# Sequence Edits in a Nanobody Against a Ribonuclease Domain-Containing Protein

The target was a ribonuclease domain-containing protein from Rathayibacter, shown here in a sequence that may be only one domain of it. Ribonucleases cut RNA.

Target sequence: MPERPTTLLERLDTTGEKFPNIRGGQTYDNRPEEGYMFLPTARSDGSPISYKEYDLYPKVPGQKRGLERLVTGDDGSAYYTSDHYHNFIQIRGEQ

The binder was a nanobody, a single antibody domain that recognizes its target mainly through three loops, CDR1 to CDR3. Its residues are numbered sequentially along the chain.

Starting nanobody sequence: QVQLVETGGGSVQAGDSLTLSCAASERNINITNMGWYRQVPGKEREPVAALSWISDFTNYADSVEGRFTISRDNAKNTMYLRMSSLKPEDTAVYYCAAVIQRRDGDYESYWGQGTQVTVSS

Predicted complex (target, then binder):
């Protein structure tokens, strides 16, 4: 796993801000298109988890948007995907 | 083209264990992730467990965490679900699903026909 997702996560933890001029902070619908891997839907106490997604790089004009994302849960969890939600690496679980 | 075969379902008593198996029909396929889902009549199919073939990340529905374990055998393209401490609420048809990445880079999902698990009190 590259360092950049961890750098973004640390920035979010300490400042609450994403990378400037890069898309992110929008709701991630954890009922994804067929073929995506699901993430936990509820915390250990049973309450639902809301997720946000962040791009790691700016869109380059004339190119398709990259596939790498950081996905963060409001339970403190965080996940990295390099293949647009088909696989995840867990950075951390519920906090 | 790819067929998934679930085995291991059946009728058991509350507190019992069962292990489900899901075998893919072909050995030289590029599996990216696999998972177990279940459906009770009149309700939507819900996820139970998922396993990344790439990273080994696993995830479980809250209702089964601590009781169910997903695992795999790469050589056989087979996924397992070990279900312990079964409850009547676990009664459902269990489906396996696999996501295969094709040579053109696109993904395809395949589903098994389902296997019934019935847990009596």
């Amino acid at each position: 796993m590259p360092e950049r997702p961890t750098t973004l996560l640390e920035r979010l933890d300490t400042t609450g801000e994403k990378f400037p001029n890069i898309r992110g902070g929008q709701t991630y619908d954890n009922r994804p298109e067929e073929g995506y891997m699901f993430l936990p839907t509820a915390r250990s106490d049973g309450s639902p988890i809301s997720y946000k997604e962040y791009d790691l790089y700016p869109k380059v004009p004339g190119q398709k948007r990259g596939l790498e994302r950081l996905v963060t849960g409001d339970d403190g969890s965080a996940y990295y995907t390099s293949d647009h939600y088909h696989n995840f690496i867990q950075i951390r679980g519920e906090q | 083209q790819v067929q998934l075969v679930e085995t291991g379902g059946g009728s058991v008593q509350a507190g019992d264990s069962l292990t489900l198996s899901c075998a893919a029909s072909e050995r030289n396929i590029n599996i990216t992730n696999m998972g177990w889902y279940r459906q009770v009549p009149g309700k939507e199919r819900e996820p139970v467990a998922a396993l990344s073939w790439i990273s080994d990340f696993t995830n479980y529905a809250d209702s089964v965490e601590g009781r169910f374990t997903i695992s795999r055998d790469n050589a056989k393209n087979t996924m397992y679900l070990r279900m312990s401490s079964l409850k009547p609420e676990d009664t459902a048809v269990y489906y396996c699903a696999a996501v295969i990445q094709r040579r053109d880079g696109d993904y395809e999902s395949y589903w098994g026909q389902g296997t019934q698990v019935t847990v009596s009190s």

The site was built mostly from target loops: the stretch from G35 to P40, and a second stretch around D83 and H86 to F88. The strand residues Y79, I89 and Q90 lay beside them. It offered exposed backbone, nonpolar and aromatic side chains, and a few polar groups. In the starting model, N33 of CDR1 hydrogen-bonded to the backbone of target G35 and H86, while F57 and N59 of CDR2 covered much of the nonpolar surface.

The effect of every edit was inferred from how a structure-predicting model rated the interface; structures and outcomes alike were computed, not measured. Each trial was compared with the parent sequence, meaning the best design up to that point.

## 1. Trial 1: T32→S and R103→E

T32, in CDR1, only grazed target N87. R103, in CDR3, had no steady contact with the target. Together the edits were predicted to boost binding, and the edited design became the parent sequence. S32 now hydrogen-bonded to N87, perhaps because the smaller side chain fitted better there. E103 still touched nothing steadily, so its share is unclear.

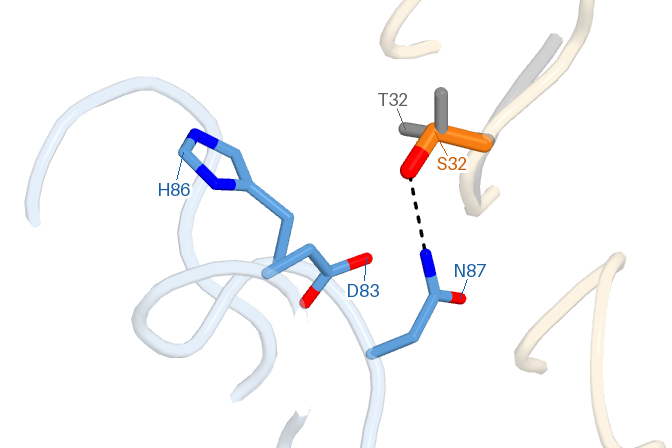
T32→S near target residues D83, H86 and N87, with the old side chain in gray, the new one in orange and the target in blue. The close-ups each come from a single predicted structure, whose polar contacts are dashed; only those that persist from model to model count as bonds in the text.

## 2. Trial 2: N33→E and I54→L

N33 hydrogen-bonded through its side chain to the backbone of target G35 and H86 and packed against M37. I54, in CDR2, packed against N87. The pair was expected to hurt binding badly, and the parent sequence stood. The model no longer placed the nanobody reliably, so no new contacts can be read. One likely factor is the charge and extra length of E33 where a neutral amide had fitted.

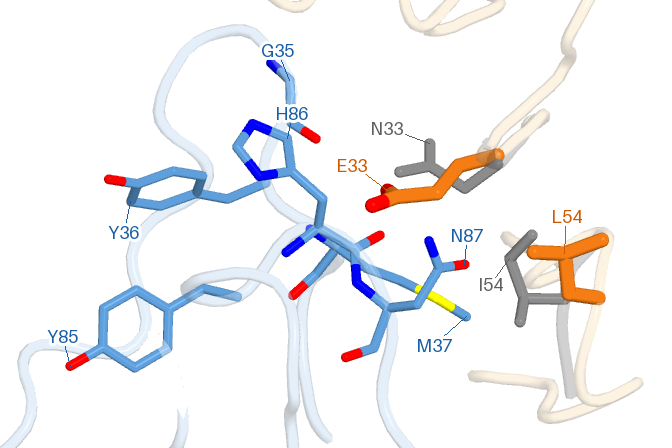
N33→E and I54→L, with the variant laid onto the earlier design's pose, near target residues G35, Y36, M37, Y85, H86 and N87.

## 3. Trial 3: N33→E and S52→Y

The same N33 edit returned, now joined by one at S52 of CDR2, which packed against target M37 and hydrogen-bonded to N87. This design was predicted to bind far more weakly, and it was not carried forward. Again the predicted pose was too uncertain to interpret. Tyrosine is much bulkier than serine, which may have added to any problem caused by E33.

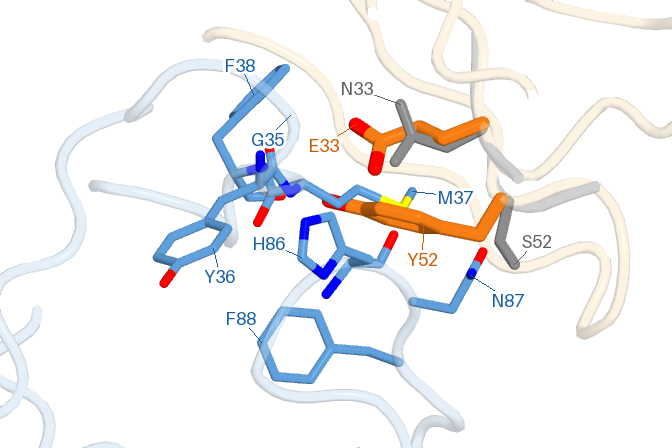
N33→E and S52→Y, with the variant laid onto the earlier design's pose, near target residues G35, Y36, M37, F38, H86, N87 and F88.

## 4. Trial 4: S52→Y and S109→K

Here S52→Y was paired with an edit at S109, a CDR3 residue in only marginal contact with target G35. A large loss of binding was predicted, leaving the parent sequence unchanged. No dependable pose emerged. N33 was intact this time, so its loss cannot be the cause; the bulk of Y52 is a plausible one, though K109 was not tested apart.

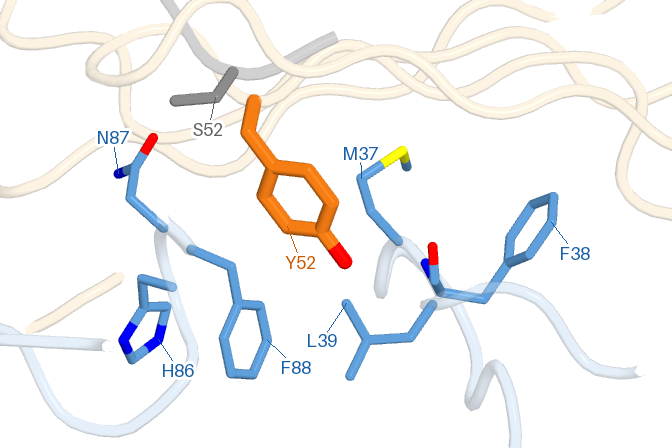
S52→Y near target residues M37, F38, L39, H86, N87 and F88.

## 5. Trial 5: W53→L and T58→R

Both residues sat in CDR2 and did little: W53 brushed target N87, and T58 brushed M37. The double edit was expected to help, and it became the new parent sequence. L53 still touched N87 only lightly, and R58 made no steady contact. The contacts therefore do not explain the gain, nor show which edit mattered.

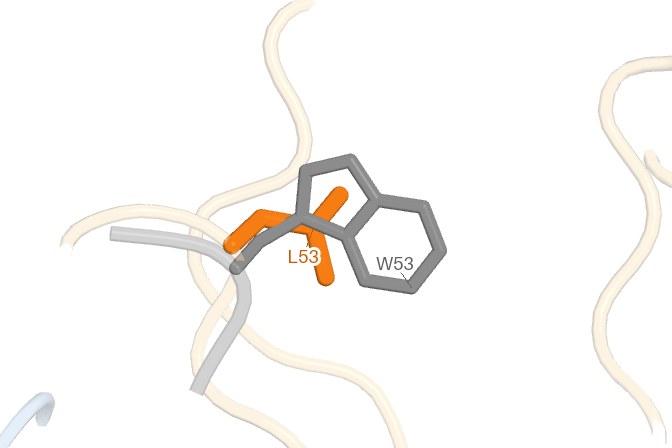
W53→L, where no target residue is close enough to be drawn.

## 6. Trial 6: N33→A and S55→G

N33 kept its hydrogen bonds to the backbone of target G35 and H86, and S55 of CDR2 used its side chain to hydrogen-bond to the backbone of F88. The pair was predicted to diminish binding severely, so the parent sequence was retained. The interface could not be modelled with confidence. Neither alanine nor glycine has a polar side chain, so both sets of hydrogen bonds would be lost.

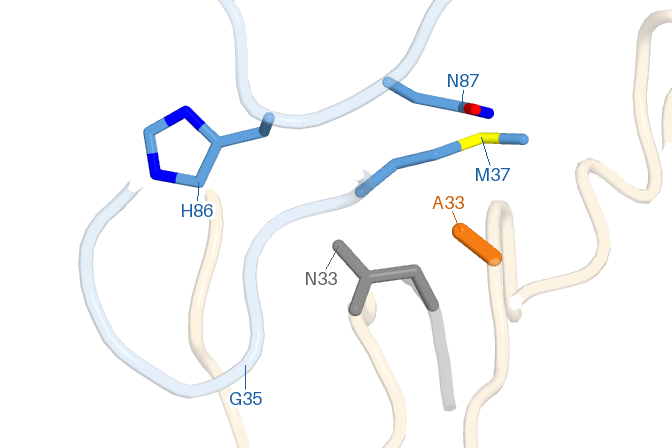
N33→A near target residues G35, M37, H86 and N87.

## 7. Trial 7: S32→P and Y107→F

S32 hydrogen-bonded to target N87, and Y107 of CDR3 packed against H86. With both changed, the design was predicted to bind much more weakly and was set aside. P32 merely skimmed N87, while F107 packed against D83 as well as H86. Losing the polar side chain at position 32 may have contributed, but the effect of removing tyrosine's hydroxyl cannot be separated from it.

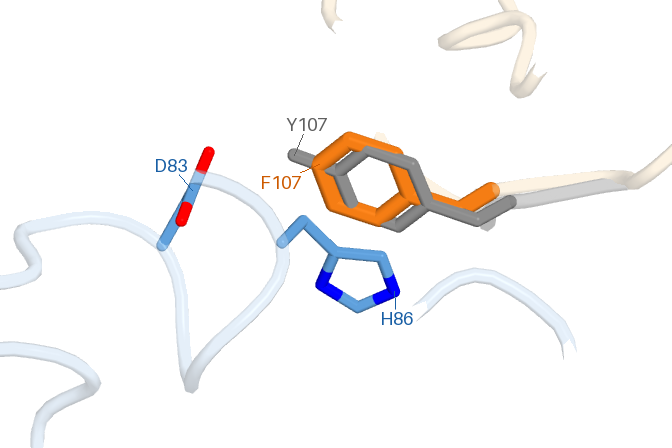
Y107→F near target residues D83 and H86.

## 8. Trial 8: I54→V and Y107→R

I54 packed against target N87, and Y107 against H86. The edits were expected to hurt binding greatly, and the parent sequence remained in place. Yet V54 kept its packing on N87, and R107 packed against D83 and H86 and formed a salt bridge with D83. These contacts do not account for the result; an added salt bridge did not bring a better prediction.

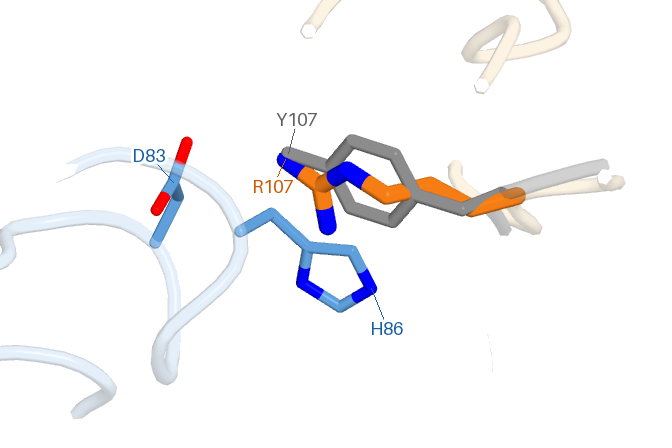
Y107→R near target residues D83 and H86.

## 9. Trial 9: N33→D and Y107→G

N33 was again the residue bonded to the backbone of target G35 and H86, and Y107 the one packed on H86. A steep drop in binding was predicted, and neither edit was kept. The model gave no trustworthy placement. D33 is close to asparagine in size but carries a negative charge, and G107 has no side chain to pack, so either could have done harm.

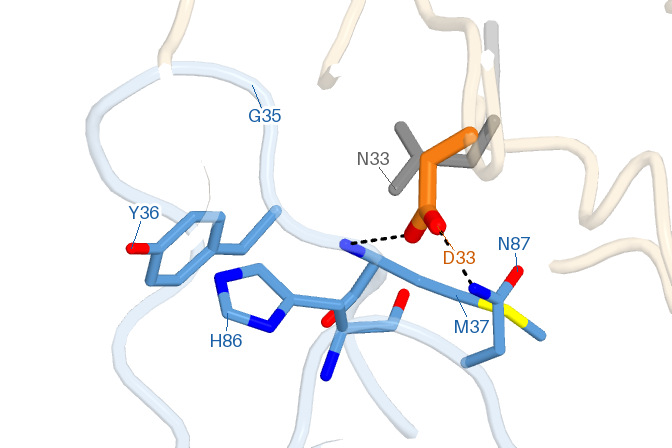
N33→D near target residues G35, Y36, M37, H86 and N87.

## 10. Trial 10: S55→L and N59→V

S55 hydrogen-bonded to the backbone of target F88. N59, also in CDR2, hydrogen-bonded to the backbone of F38 and L39 and packed against F38, L39 and P40. The variant was predicted to bind far less tightly, and the parent sequence carried on. Its pose was not resolved with confidence. Both new side chains are nonpolar and cannot replace the lost hydrogen bonds, which probably mattered.

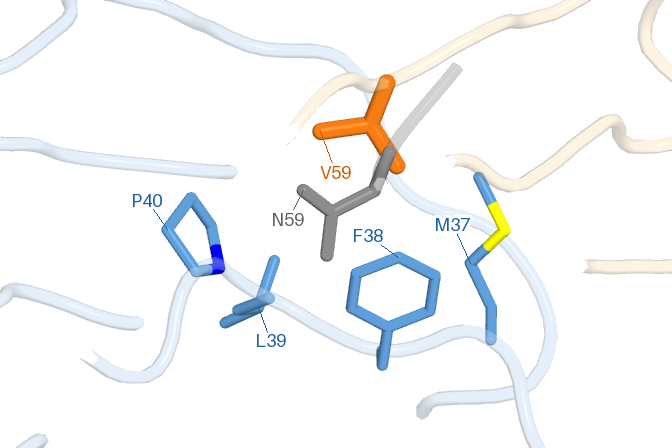
N59→V near target residues M37, F38, L39 and P40.

## 11. Trial 11: F57→M and N59→E

F57 packed against target M37, L39, Y79, F88 and Q90, beside N59 with its bonds to the backbone of F38 and L39. The outcome was a large predicted loss, and the parent sequence was kept. M57 still covered M37, Y79 and F88 but not L39 or Q90. E59 kept its packing and lost the hydrogen bonds. N33 also gave up its bond to G35 and its packing on M37. The charge on E59 may have been unwelcome against this largely nonpolar patch.

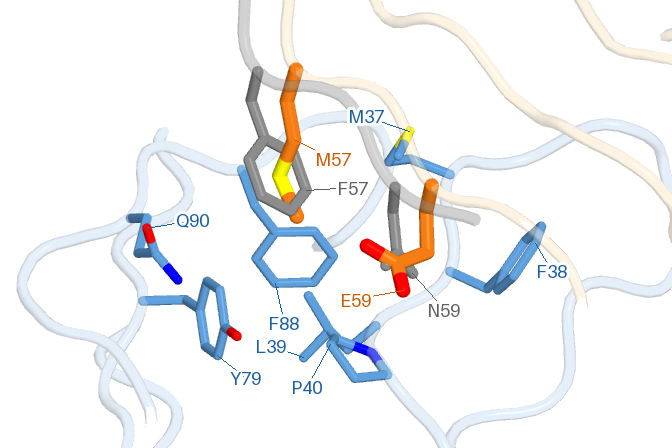
F57→M and N59→E near target residues M37, F38, L39, P40, Y79, F88 and Q90.

## 12. Trial 12: S32→N and S109→N

S32 hydrogen-bonded to target N87, while S109 lightly touched E34 and G35. The two edits were expected to weaken binding markedly and were dropped. N32 only grazed D83 and N87, whereas N109 packed against E34. Asparagine is polar too, so the larger size of N32 may explain its lost hydrogen bond, though not necessarily the whole decline.

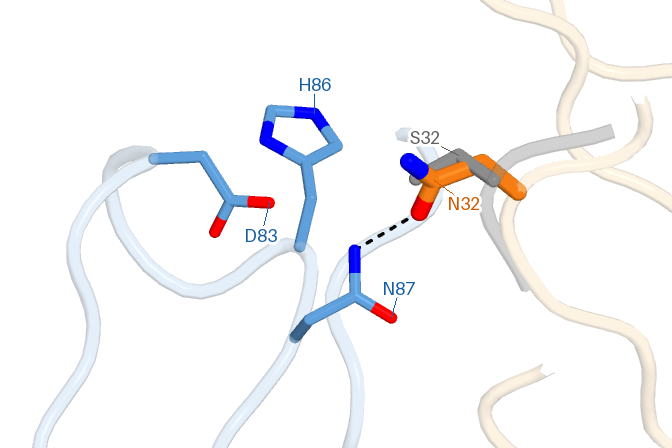
S32→N near target residues D83, H86 and N87.

## 13. Trial 13: L53→W and S109→G

L53 lightly touched target N87, and S109 did the same to E34 and G35. The first edit restored the starting residue. The pair was predicted to bind more weakly, a plain loss rather than a drastic one, and the parent sequence held. W53 hydrogen-bonded to N87 through its backbone, but G109 had no steady contact and N33 no longer packed against M37. That lost packing may have outweighed the new bond.

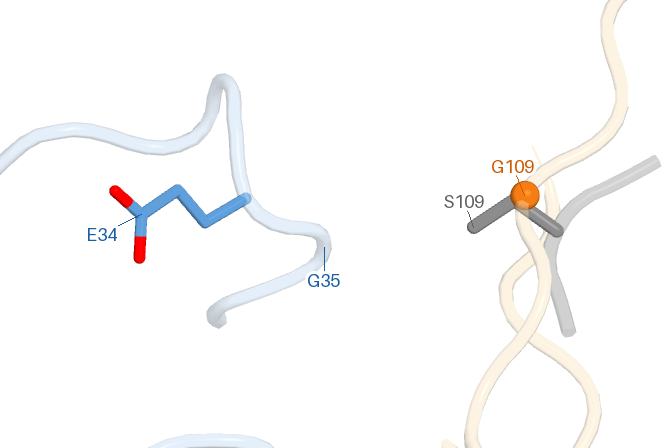
S109→G near target residues E34 and G35.

## 14. Trial 14: S55→P and S109→E

S55 supplied the hydrogen bond to the backbone of target F88, and S109 sat at the edge near E34 and G35. Binding was predicted to suffer heavily, and the parent sequence was not replaced. No reliable pose was found. Proline's side chain cannot hydrogen-bond, and E109 would bring a negative charge near E34, also negative; either is a possible cause.

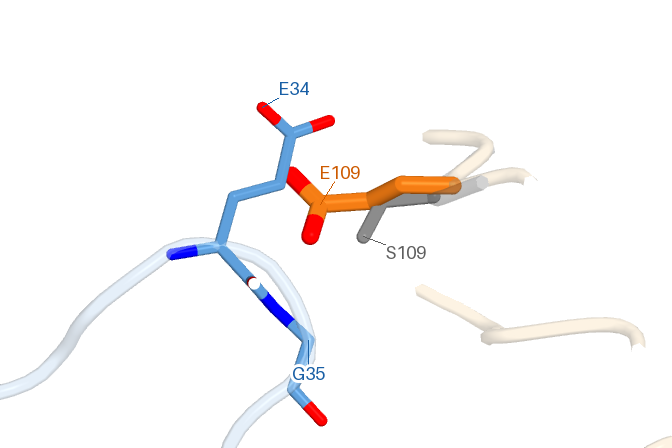
S109→E, with the variant laid onto the earlier design's pose, near target residues E34 and G35.

## 15. Trial 15: S55→V and F57→I

S55 held the backbone of target F88, and F57 packed across M37, L39, Y79, F88 and Q90. This combination was predicted to be far worse for binding, and it went no further. Its contacts could not be assigned. V55 lacks the hydroxyl needed for the hydrogen bond to F88, a likely part of the loss; the effect of I57 remains unseparated.

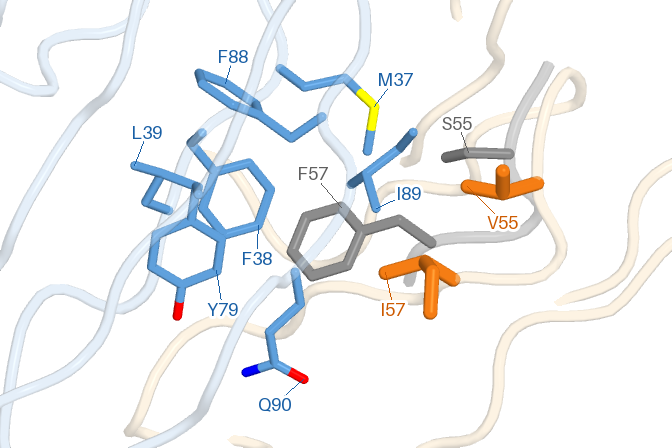
S55→V and F57→I, with the variant laid onto the earlier design's pose, near target residues M37, F38, L39, Y79, F88, I89 and Q90.

## 16. Trial 16: F57→E and S109→D

F57 covered the same nonpolar and aromatic patch, and S109 again made only slight contact with target E34 and G35. The edits were expected to be strongly damaging, so the parent sequence stayed. The modelled interface lost its certainty. A charged glutamate is poorly suited to a patch containing M37, L39, Y79 and F88, and D109 may have added repulsion near E34.

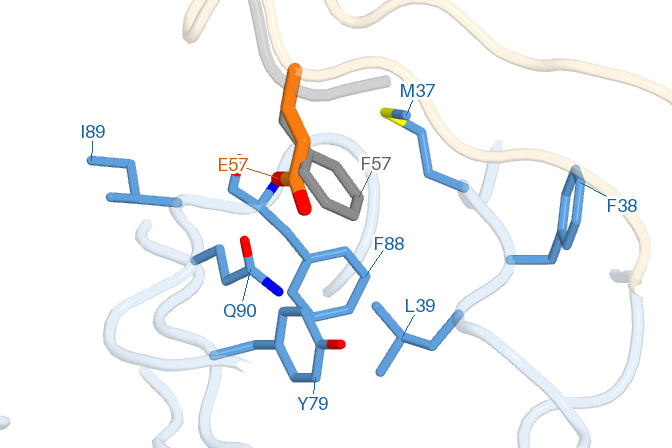
F57→E, with the variant laid onto the earlier design's pose, near target residues M37, F38, L39, Y79, F88, I89 and Q90.

## 17. Trial 17: I54→N and F57→L

I54 packed against target N87, and F57 against M37, L39, Y79, F88 and Q90. The double edit was predicted to bind more tightly and became the parent sequence. N54 kept its packing and added a backbone hydrogen bond to N87. L57 stayed on Y79, F88 and Q90, while A50 now packed on M37 and S52 bonded to the backbone of F88. A polar residue beside N87 and a smaller nonpolar one at 57 may have suited the site, but their shares are unknown.

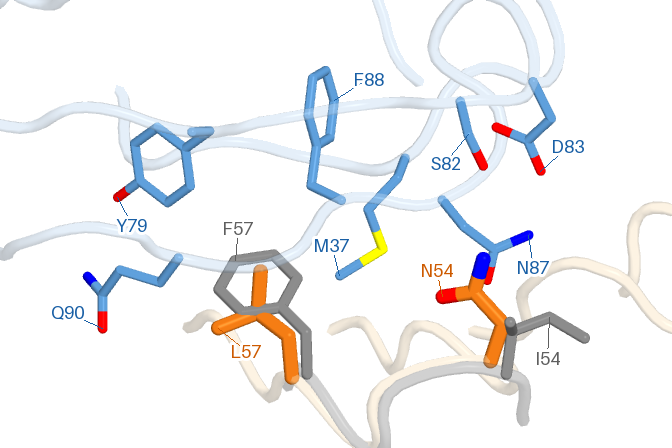
I54→N and F57→L near target residues M37, Y79, S82, D83, N87, F88 and Q90.

## 18. Trial 18: L51→K and S52→P

L51, in CDR2, barely reached target M37. S52 packed on M37 and hydrogen-bonded to the backbone of F88. The pair was predicted to diminish binding drastically, and the parent sequence was left as it was. The pose became unreliable. P52 cannot supply the serine's side-chain hydrogen bond, and K51 would place a charge near nonpolar M37.

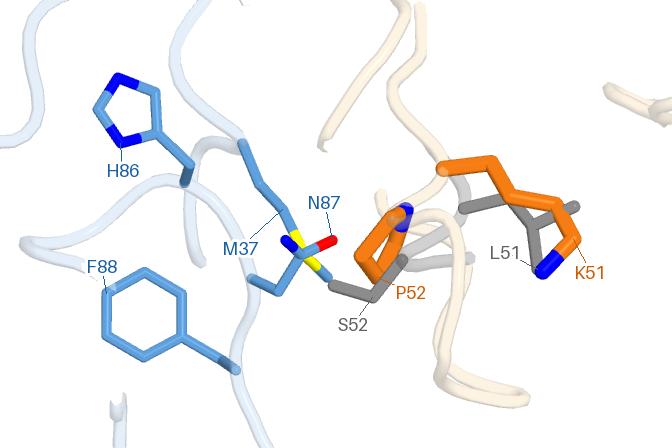
L51→K and S52→P near target residues M37, H86, N87 and F88.

## What this target wants from a binder

The best design overall was the one from trial 17, predicted to bind far more tightly than the starting nanobody. It carried T32→S, W53→L, I54→N, F57→L, T58→R and R103→E.

Final nanobody sequence: QVQLVETGGGSVQAGDSLTLSCAASERNINISNMGWYRQVPGKEREPVAALSLNSDLRNYADSVEGRFTISRDNAKNTMYLRMSSLKPEDTAVYYCAAVIQREDGDYESYWGQGTQVTVSS

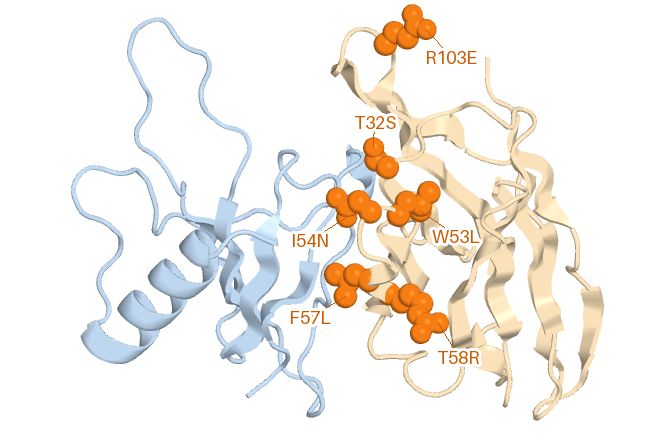
The whole final complex, with the target in pale blue, the binder in pale orange and the side chains that differ from the start as orange spheres.

The predictions favor small or neutral polar side chains where the binder meets the target's exposed backbone. N33 is the clearest case: glutamate, aspartate and alanine all accompanied large predicted losses, though always with a second edit. S55 and S52 look similar. Nothing tried at S55 preserved its hydrogen bond to F88 in a confident model, and neither bulky tyrosine nor proline was tolerated in the designs that changed S52. N59 appears to need both its hydrogen bonding and its packing near F38 and P40.

Around target N87, serine at 32 and asparagine at 54 are favored, while proline or asparagine at 32 came with losses. Position 57 calls for a nonpolar side chain over Y79, F88 and Q90. Leucine is the favored choice, but methionine and isoleucine were tried only beside other risky edits, so they are not ruled out. Glutamate there is best avoided.

At 107, tyrosine on H86 remains the safest choice, even against an arginine that gained a salt bridge. At 109, serine outlasted every replacement, but each was tested in company, so that preference is tentative. So are the benefits of L53, R58 and E103, whose contacts explain little.